# Reading the interface between a nanobody and TEN1

The site on CST complex subunit TEN1 poses a problem of mixed chemistry. Its strands place nonpolar side chains close to acidic and basic ones, with polar loops alongside, so a binder must cover greasy surface while accommodating the charges around it. The binder here is a 113-residue nanobody (VHH).

Target sequence: MLPSAGVYYFPWEINSSVPEGQTLRTFGRLCCYDLARSEAILTTQHNSAQYQVCVDTEFVEPFQALVGSSYMVLGEAEHREETSSPVVKARILSCVEGMNVALLEQAIQEQRKYFKERQEQRESSTS

Starting nanobody: EVQLVESGGGVVQPGGSLRLSCVASRISVSIYGMAWYRQTPGNQRDWLATIASDGYTTYADSVKGRFTVSRDNAKNTVYLQMNSLRPEDTALYYCRDLFGRYWGQGTLVTVSS

Backbone model:
Amino acid sequence: MLPSAGVYYFPWEINSSVPEGQTLRTFGRLCCYDLARSEAILTTQHNSAQYQVCVDTEFVEPFQALVGSSYMVLGEAEHREETSSPVVKARILSCVEGMNVALLEQAIQEQRKYFKERQEQRESSTS
Amino acid sequence: EVQLVESGGGVVQPGGSLRLSCVASRISVSIYGMAWYRQTPGNQRDWLATIASDGYTTYADSVKGRFTVSRDNAKNTVYLQMNSLRPEDTALYYCRDLFGRYWGQGTLVTVSS
């Protein structure tokens, strides 16, 4: 019915520690797309390193890939034996031209700060 | 079966140049995108450079301005042109597809006087 809101993950946070089936949102530049395997790679650079997110596009086919464009993905993490990082099974994969990555990073960090503070207040009041 | 074969490594003096090649079979370098890594003993493989399917290139700060990645789609080959080599560049160099499924055997680069 209503989809999970999905937790924002930075691309550099998507690794083996992500829970199986976790609904998440992330982003990156569409670097390549393999139609035959229904897979795409989003890349992001952070702290002089490149991070890659593998996206399974099966549920969003037909997918009109604009290689070189920025994308946002909402989907579920699926761990696969072939790779050390999970694949995101996309339910939404949207081109987001004009995205300011620095502002998005700031907004995500501010949102995390707000919810952390609210969680701590709630835990204090219920103890 | 997919194979990635690196070549072009060797011994070179500081300040010298080498061009590495990575020949792919059974996958297209233009569809898969490709990246170069290097590894010294006891350390993780470090990302160096990427060439995306549209030809867009990115580089680690440690090699930016000295290394250039390129490709020849007709030969299904990716290159790493390495200039101004330093002793710190001594390593085993690998190519890898961006989906992260295949590694080559590596080609050794030694920079010493």
């Amino acid at each position: 019915m209503l989809p999970s809101a999905g937790v924002y993950y930075f691309p550099w946070e998507i690794n083996s520690s992500v829970p199986e089936g976790q609904t998440l949102r992330t982003f990156g530049r569409l670097c390549c797309y393999d139609l035959a395997r229904s897979e795409a790679i989003l890349t992001t650079q952070h702290n002089s390193a490149q991070y890659q997110v593998c996206v399974d596009t099966e549920f969003v086919e037909p997918f009109q890939a604009l290689v070189g464009s920025s994308y946002m993905v909402l989907g579920e993490a699926e761990h696969r034996e072939e790779t050390s990082s999970p694949v995101v099974k996309a339910r939404i994969l949207s081109c987001v031209e004009g995205m300011n990555v620095a502002l998005l990073e700031q907004a995500i960090q501010e949102q995390r700060k707000y919810f952390k503070e609210r969680q701590e207040q709630r835990e204090s009041s219920t103890s | 079966e997919v194979q990635l074969v690196e070549s072009g490594g060797g011994v070179v003096q500081p300040g010298g140049s080498l061009r590495l090649s990575c020949v792919a079979s059974r996958i297209s370098v233009s569809i898969y995108g490709m990246a170069w890594y290097r590894q010294t003993p006891g350390n993780q493989r470090d990302w160096l450079a990427t060439i995306a399917s549209d030809g867009y290139t990115t580089y680690a700060d440690s090699v930016k301005g000295r290394f250039t990645v390129s490709r020849d789609n007709a030969k299904n080959t990716v290159y790493l042109q390495m200039n101004s080599l330093r002793p710190e560049d001594t390593a085993l160099y690998y190519c890898r597809d961006l989906f992260g499924r295949y590694w080559g055997q590596g080609t050794l680069v030694t920079v010493s006087s």

Every structure and binding effect described here is computed, and none has been measured. Residues are numbered sequentially along each chain, without an antibody numbering scheme. Each mutant is made from, and compared with, the best design so far, called the template. Substitutions are always in the nanobody.

## CDR1 and CDR2 along the target's strands

Q: What does Tyr32Met, in CDR1, do to the starting design?

A: Predicted binding is essentially unchanged, and the template stays. Tyr32 lies against the target's Asp34 and hydrogen-bonds to it, whereas methionine only grazes target Cys32 and Asp34. That hydrogen bond seems to contribute little in this setting.

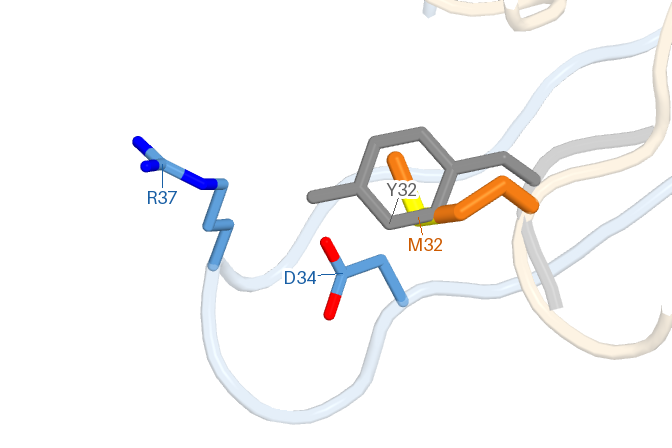
Tyr32Met near target Asp34 and Arg37, with the old side chain gray, the new one orange and target residues blue. Throughout, dashed lines are the polar contacts of just the one model drawn; a bond that most other predictions lack is treated as absent in the text.

Q: How does Gly33Pro/Ser53Tyr/Tyr102Phe, with a change in each CDR, compare?

A: It gives a large predicted loss, and the model cannot place the binder reliably. In the template, Ser53 hydrogen-bonds to the backbone of target Cys31 and rests on Cys32, while Gly33 and Tyr102 make only glancing contacts. Proline restricts the backbone and tyrosine adds bulk, but their effects cannot be separated here.

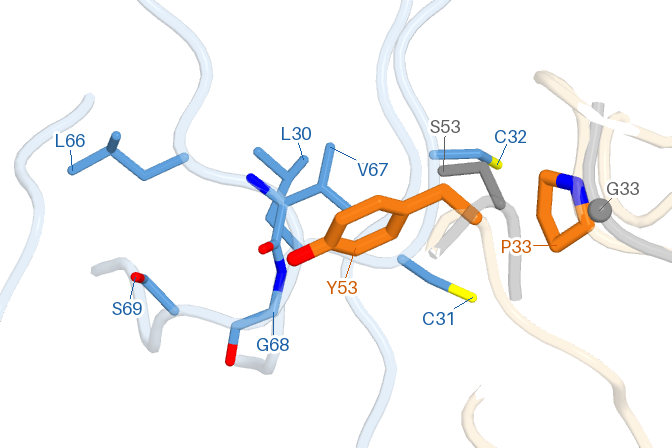
Ser53Tyr and Gly33Pro, overlaid on the earlier design's pose, near target Cys31, Cys32 and Val67.

Q: What follows from Ala52Gln in CDR2?

A: Computed binding goes down sharply, with no dependable pose. Ala52 sets its methyl group against target Cys31, right beside the Ser53 backbone pairing. A longer, polar side chain probably cannot fit so close to the strand.

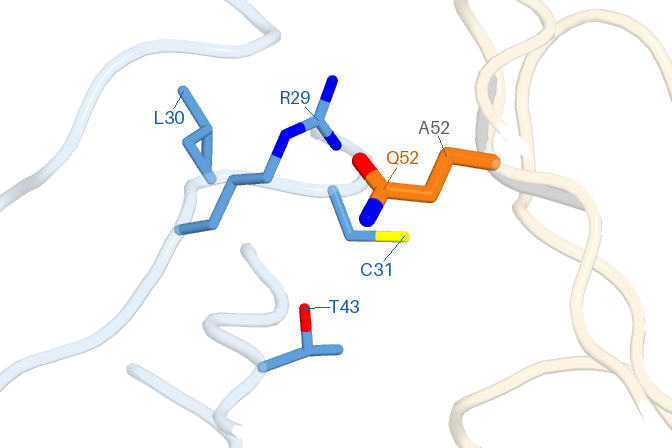
Ala52Gln, overlaid on the earlier design's pose, near target Arg29, Cys31 and Thr43.

## The CDR3 contact and its surroundings

Q: How does the design respond to Phe99Trp in CDR3?

A: The mutant is predicted to bind more tightly and becomes the template. Phe99 lies across target Cys32, Asp34, Glu39, Ala40 and Ile41. Tryptophan keeps Glu39 and Ile41 but shifts toward Cys54, Val55, Thr83 and Val87, suggesting that the larger ring covers this mostly nonpolar patch better. The binder's Tyr32 also gains a hydrogen bond to target Glu39.

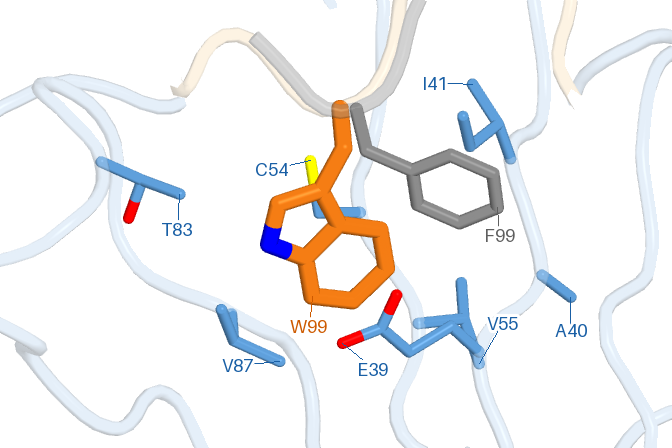
Phe99Trp among target Glu39, Ile41, Cys54, Val55, Thr83 and Val87.

Q: What is the effect of Ser53Tyr alone?

A: It is expected to reduce affinity greatly, and no convincing pose emerges. Ser53 pairs backbone to backbone with target Cys31 and makes a further hydrogen bond to that backbone. An aromatic ring likely obstructs such a close approach. This substitution could by itself account for the earlier triple mutant's result, though that does not clear its companions.

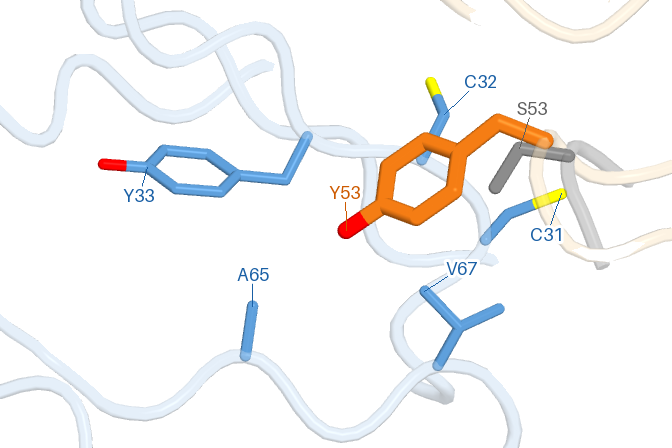
Ser53Tyr near target Cys31, Cys32, Tyr33 and Val67.

Q: Where does Ile31Met/Thr58Asp/Gly100His, spread across the CDRs, land?

A: It comes out ahead in the prediction, and all three substitutions carry forward. Met31 rests on target Asp34, as isoleucine did. Asp58 hydrogen-bonds to target Gln45, replacing threonine's packing there and its bond to Gln50. His100 leans on target Glu82, which glycine hardly reached.

Nearby, the binder's Leu98 and Trp99 gain backbone hydrogen bonds with target Ser84. Meanwhile binder Tyr32 leaves target Asp34, and binder Asp54 loses its salt bridge to target Arg29. A closer fit of CDR3 to the target's loop may outweigh these losses, but no single substitution can take the credit.

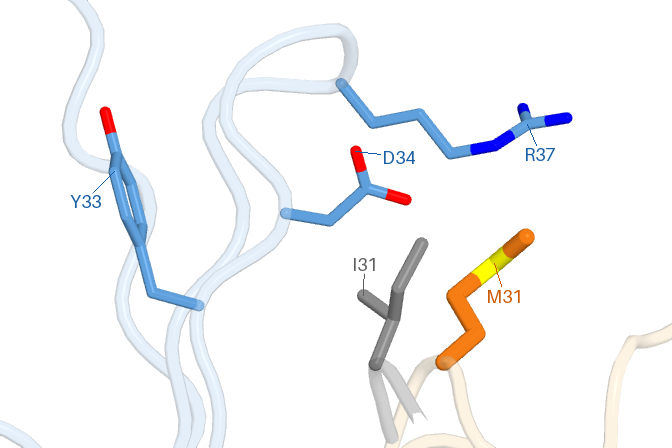
Ile31Met near target Tyr33, Asp34 and Arg37.

## CDR1 and CDR3 beside the acidic residues

Q: What happens with Tyr32Asp/Trp99Phe/Arg101Ser?

A: The mutant falls far behind in the prediction. Tyr32 had touched target Ile41 and hydrogen-bonded to Glu39. Aspartate instead forms a salt bridge with target Arg37 but sits near the like-charged Asp34. Phe99 returns toward target Cys32 and Asp34, giving up the Ser84 bonds. Ser101 only brushes target Thr83, whereas arginine had bonded to the backbone of Glu81 and Glu82. Any of these changes could contribute.

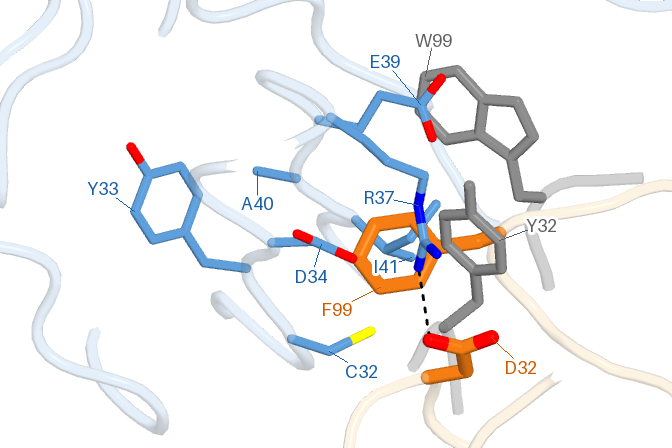
Trp99Phe and Tyr32Asp near target Cys32, Asp34, Arg37, Glu39 and Ile41.

Q: And Tyr32Asp by itself?

A: This is a large predicted loss, with the binder's position left uncertain. Aspartate removes the ring that met target Ile41 and the hydroxyl that could donate to Glu39. It also brings negative charge toward target Asp34 and Glu39, so repulsion is a plausible cause.

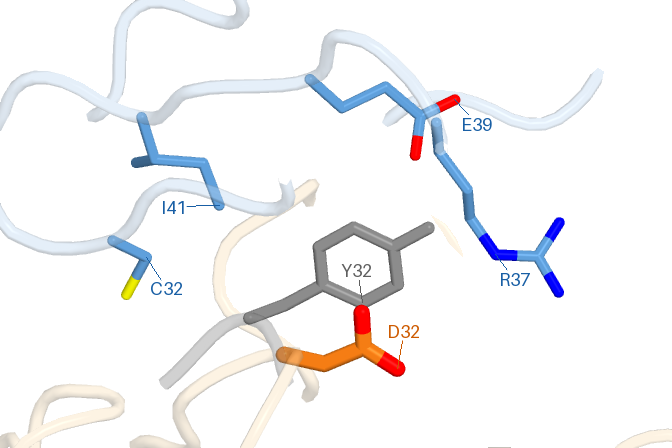
Tyr32Asp, overlaid on the earlier design's pose, near target Arg37, Glu39 and Ile41.

Q: What does Val29Ile/Trp99Phe/Arg101Ser do?

A: It is predicted to bind much more weakly. Position 29, in CDR1, has no stable target contact with either side chain. Ser101 keeps the backbone pairing with target Glu82 but loses Glu81. Phe99 stays near tryptophan's site, yet no longer reaches target Val55, Ser84 or Val87. The CDR3 substitutions are the likelier causes.

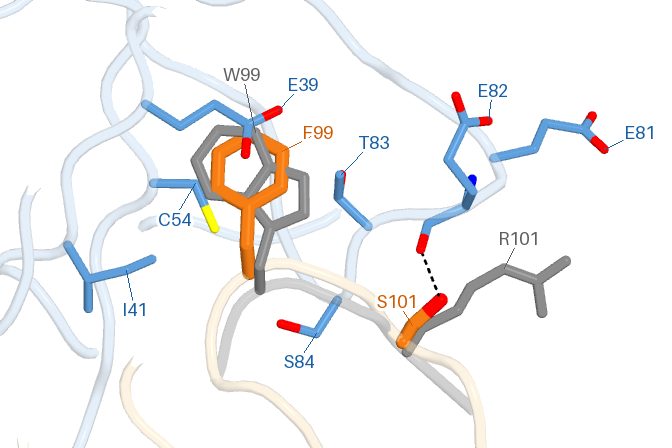
Trp99Phe and Arg101Ser near target Ile41, Cys54, Glu82, Thr83 and Ser84.

Q: How does Trp99Phe fare on its own?

A: Computed binding drops steeply, and the pose becomes unreliable. The smaller ring presumably cannot span the surface from target Ile41 to Val87 as tryptophan does. Phenylalanine served in the starting design, so the intervening substitutions may have made the interface more dependent on tryptophan.

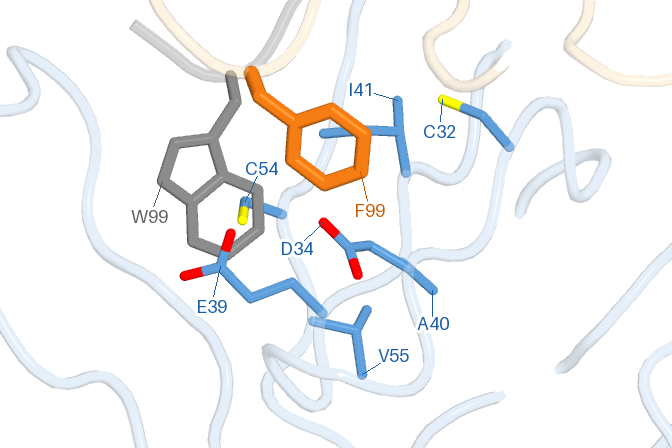
Trp99Phe near target Glu39, Ile41, Cys54 and Val55.

Q: What is the outcome of Tyr32Val?

A: Valine is expected to reduce affinity severely and yields no trustworthy pose. It is short and cannot replace tyrosine's hydrogen bond to target Glu39, so negative charge is not the only way to lose here. Methionine was tolerated, but it is longer and was tried before Tyr32 had gained that bond.

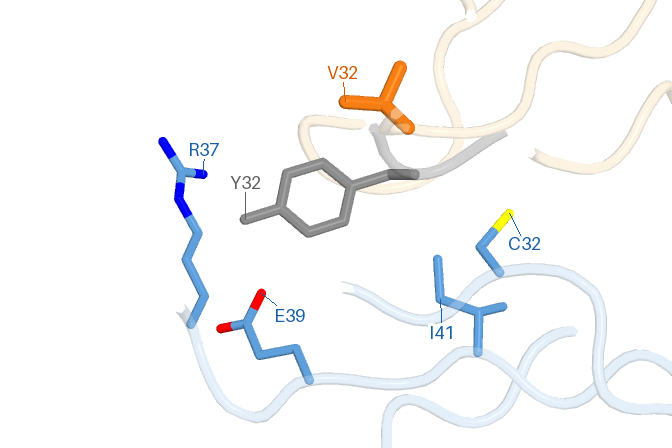
Tyr32Val near target Cys32, Glu39 and Ile41.

Q: How does Tyr32Asn/Leu98Ile/Arg101Lys compare with the template?

A: It comes out far behind in the prediction, without a settled pose. Asparagine may be too short to reach target Glu39. Isoleucine branches near the backbone at a position where Leu98 touches target Ile41 and Gln52 and bonds to Ser84. Lysine keeps the charge of Arg101 but offers different hydrogen-bonding geometry toward the Glu81 loop. Which matters most is unresolved.

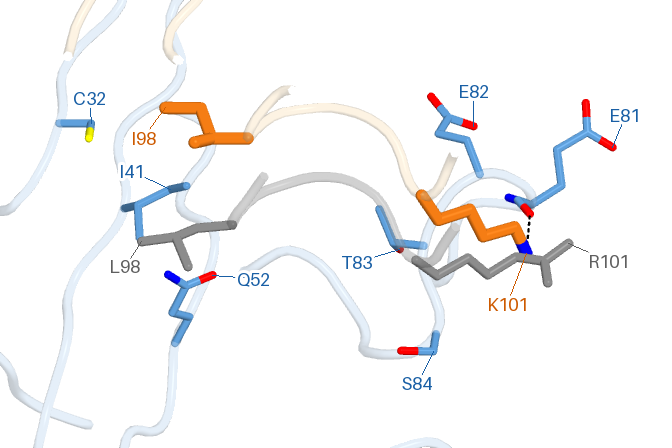
Leu98Ile and Arg101Lys near target Ile41, Gln52, Glu81, Glu82 and Ser84.

Q: What is the outcome of Tyr32Arg?

A: It is a predicted gain, and this mutant becomes the template. Tyrosine's hydrogen bond to target Glu39 and packing on Ile41 give way to salt bridges with both Asp34 and Glu39. A long, positive side chain seems to suit this acidic pair well enough to offset the nearby target Arg37. The binder's Arg26 also gains a backbone hydrogen bond to Arg37.

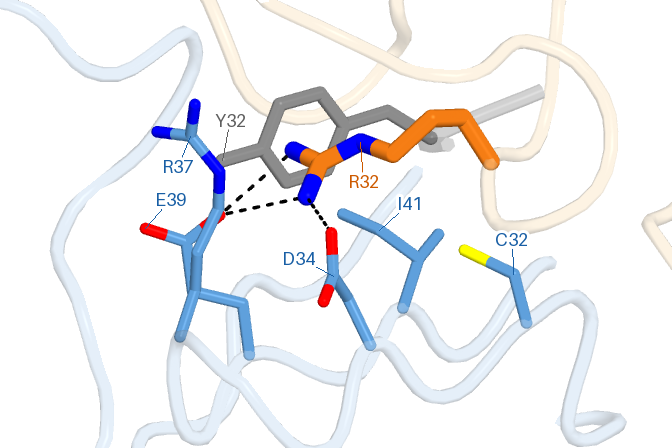
Tyr32Arg among target Asp34, Arg37, Glu39 and Ile41.

Q: What comes of Ile27Trp/Ser53Met/Trp99Gln, one change in each CDR?

A: Computed binding goes down a long way, and the complex cannot be modelled with confidence. Ile27 had only skimmed target Arg37. Methionine enlarges the residue paired with target Cys31, while glutamine removes the ring covering Ile41, Cys54 and Val87. Earlier mutants make both suspect, though neither is isolated here.

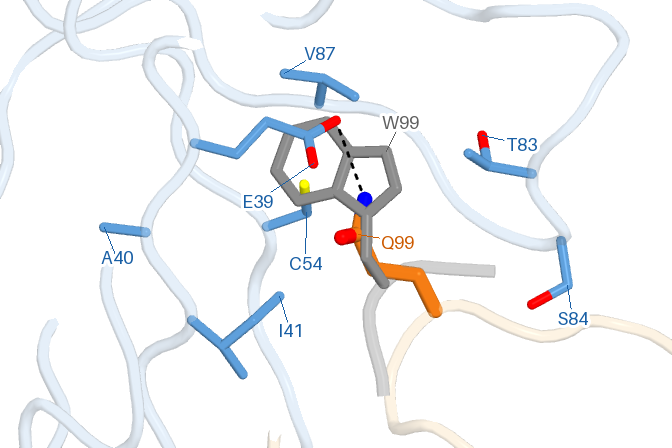
Trp99Gln near target Glu39, Ile41, Cys54, Ser84 and Val87.

Q: What does Arg32Phe do?

A: The mutant is predicted to bind far more weakly. Phenylalanine lies against target Arg37, but the salt bridges to Asp34 and Glu39 disappear, as does the bond from binder Arg26. Size alone apparently cannot replace charge pairing at this position.

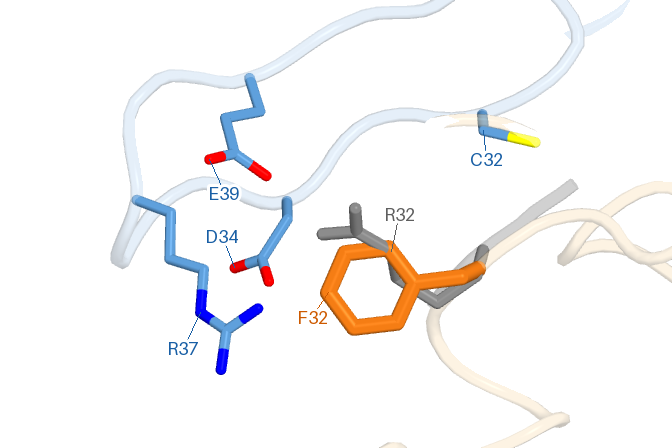
Arg32Phe near target Asp34, Arg37 and Glu39.

Q: How does Arg96Tyr, at the base of CDR3, turn out?

A: It brings a large predicted loss. Its own contacts do not explain this, since arginine only grazes target Gln52 and Ser84, and tyrosine only Gln52. Elsewhere, binder Arg32 loses its salt bridge to target Asp34, and framework Trp47 leaves target Ala49. Arg96 may therefore help position the binder's loops or supply favorable charge.

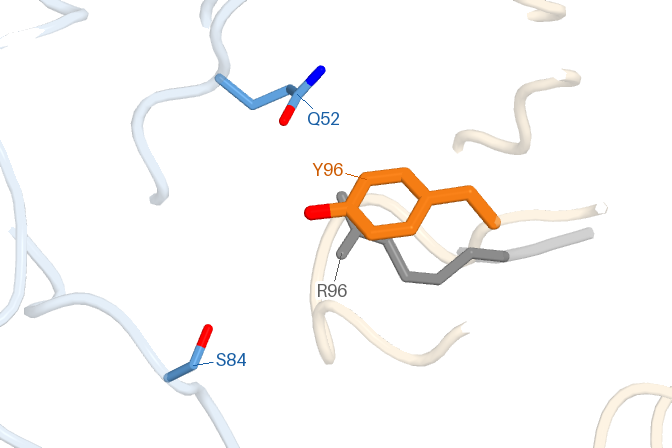
Arg96Tyr near target Gln52 and Ser84.

## The interface as a whole

The best design carries Ile31Met/Tyr32Arg/Thr58Asp/Phe99Trp/Gly100His. It is predicted to bind far more tightly than the starting nanobody, and its interface is modelled with confidence.

Final nanobody: EVQLVESGGGVVQPGGSLRLSCVASRISVSMRGMAWYRQTPGNQRDWLATIASDGYTDYADSVKGRFTVSRDNAKNTVYLQMNSLRPEDTALYYCRDLWHRYWGQGTLVTVSS

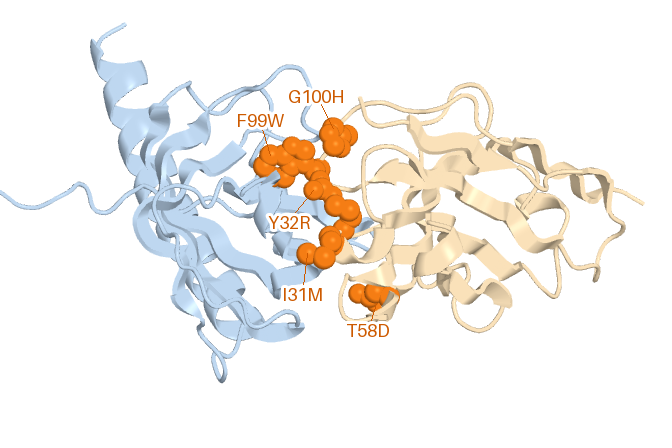
The final complex, with the target pale blue, the binder pale orange and side chains that differ from the start shown as orange spheres.

The predictions favor tryptophan at binder position 99, covering target Ile41, Cys54, Val55 and Val87 while its backbone pairs with Ser84. At position 32 they favor arginine, long and positive enough to bridge target Asp34 and Glu39. Small residues, Ala52 and Ser53, suit the close approach to target Cys31.

Around this core, binder Leu98 and Arg101 hold the target loop from Glu81 to Ser84, and Trp47, Thr50 and Asp58 meet target Gln45 and Gln50, although their individual contributions remain untested. The predictions argue against bulk at 52 or 53, a smaller side chain at 99, and an acidic, short or phenyl side chain at 32. They also favor keeping Arg96, even though it makes little direct contact with the target.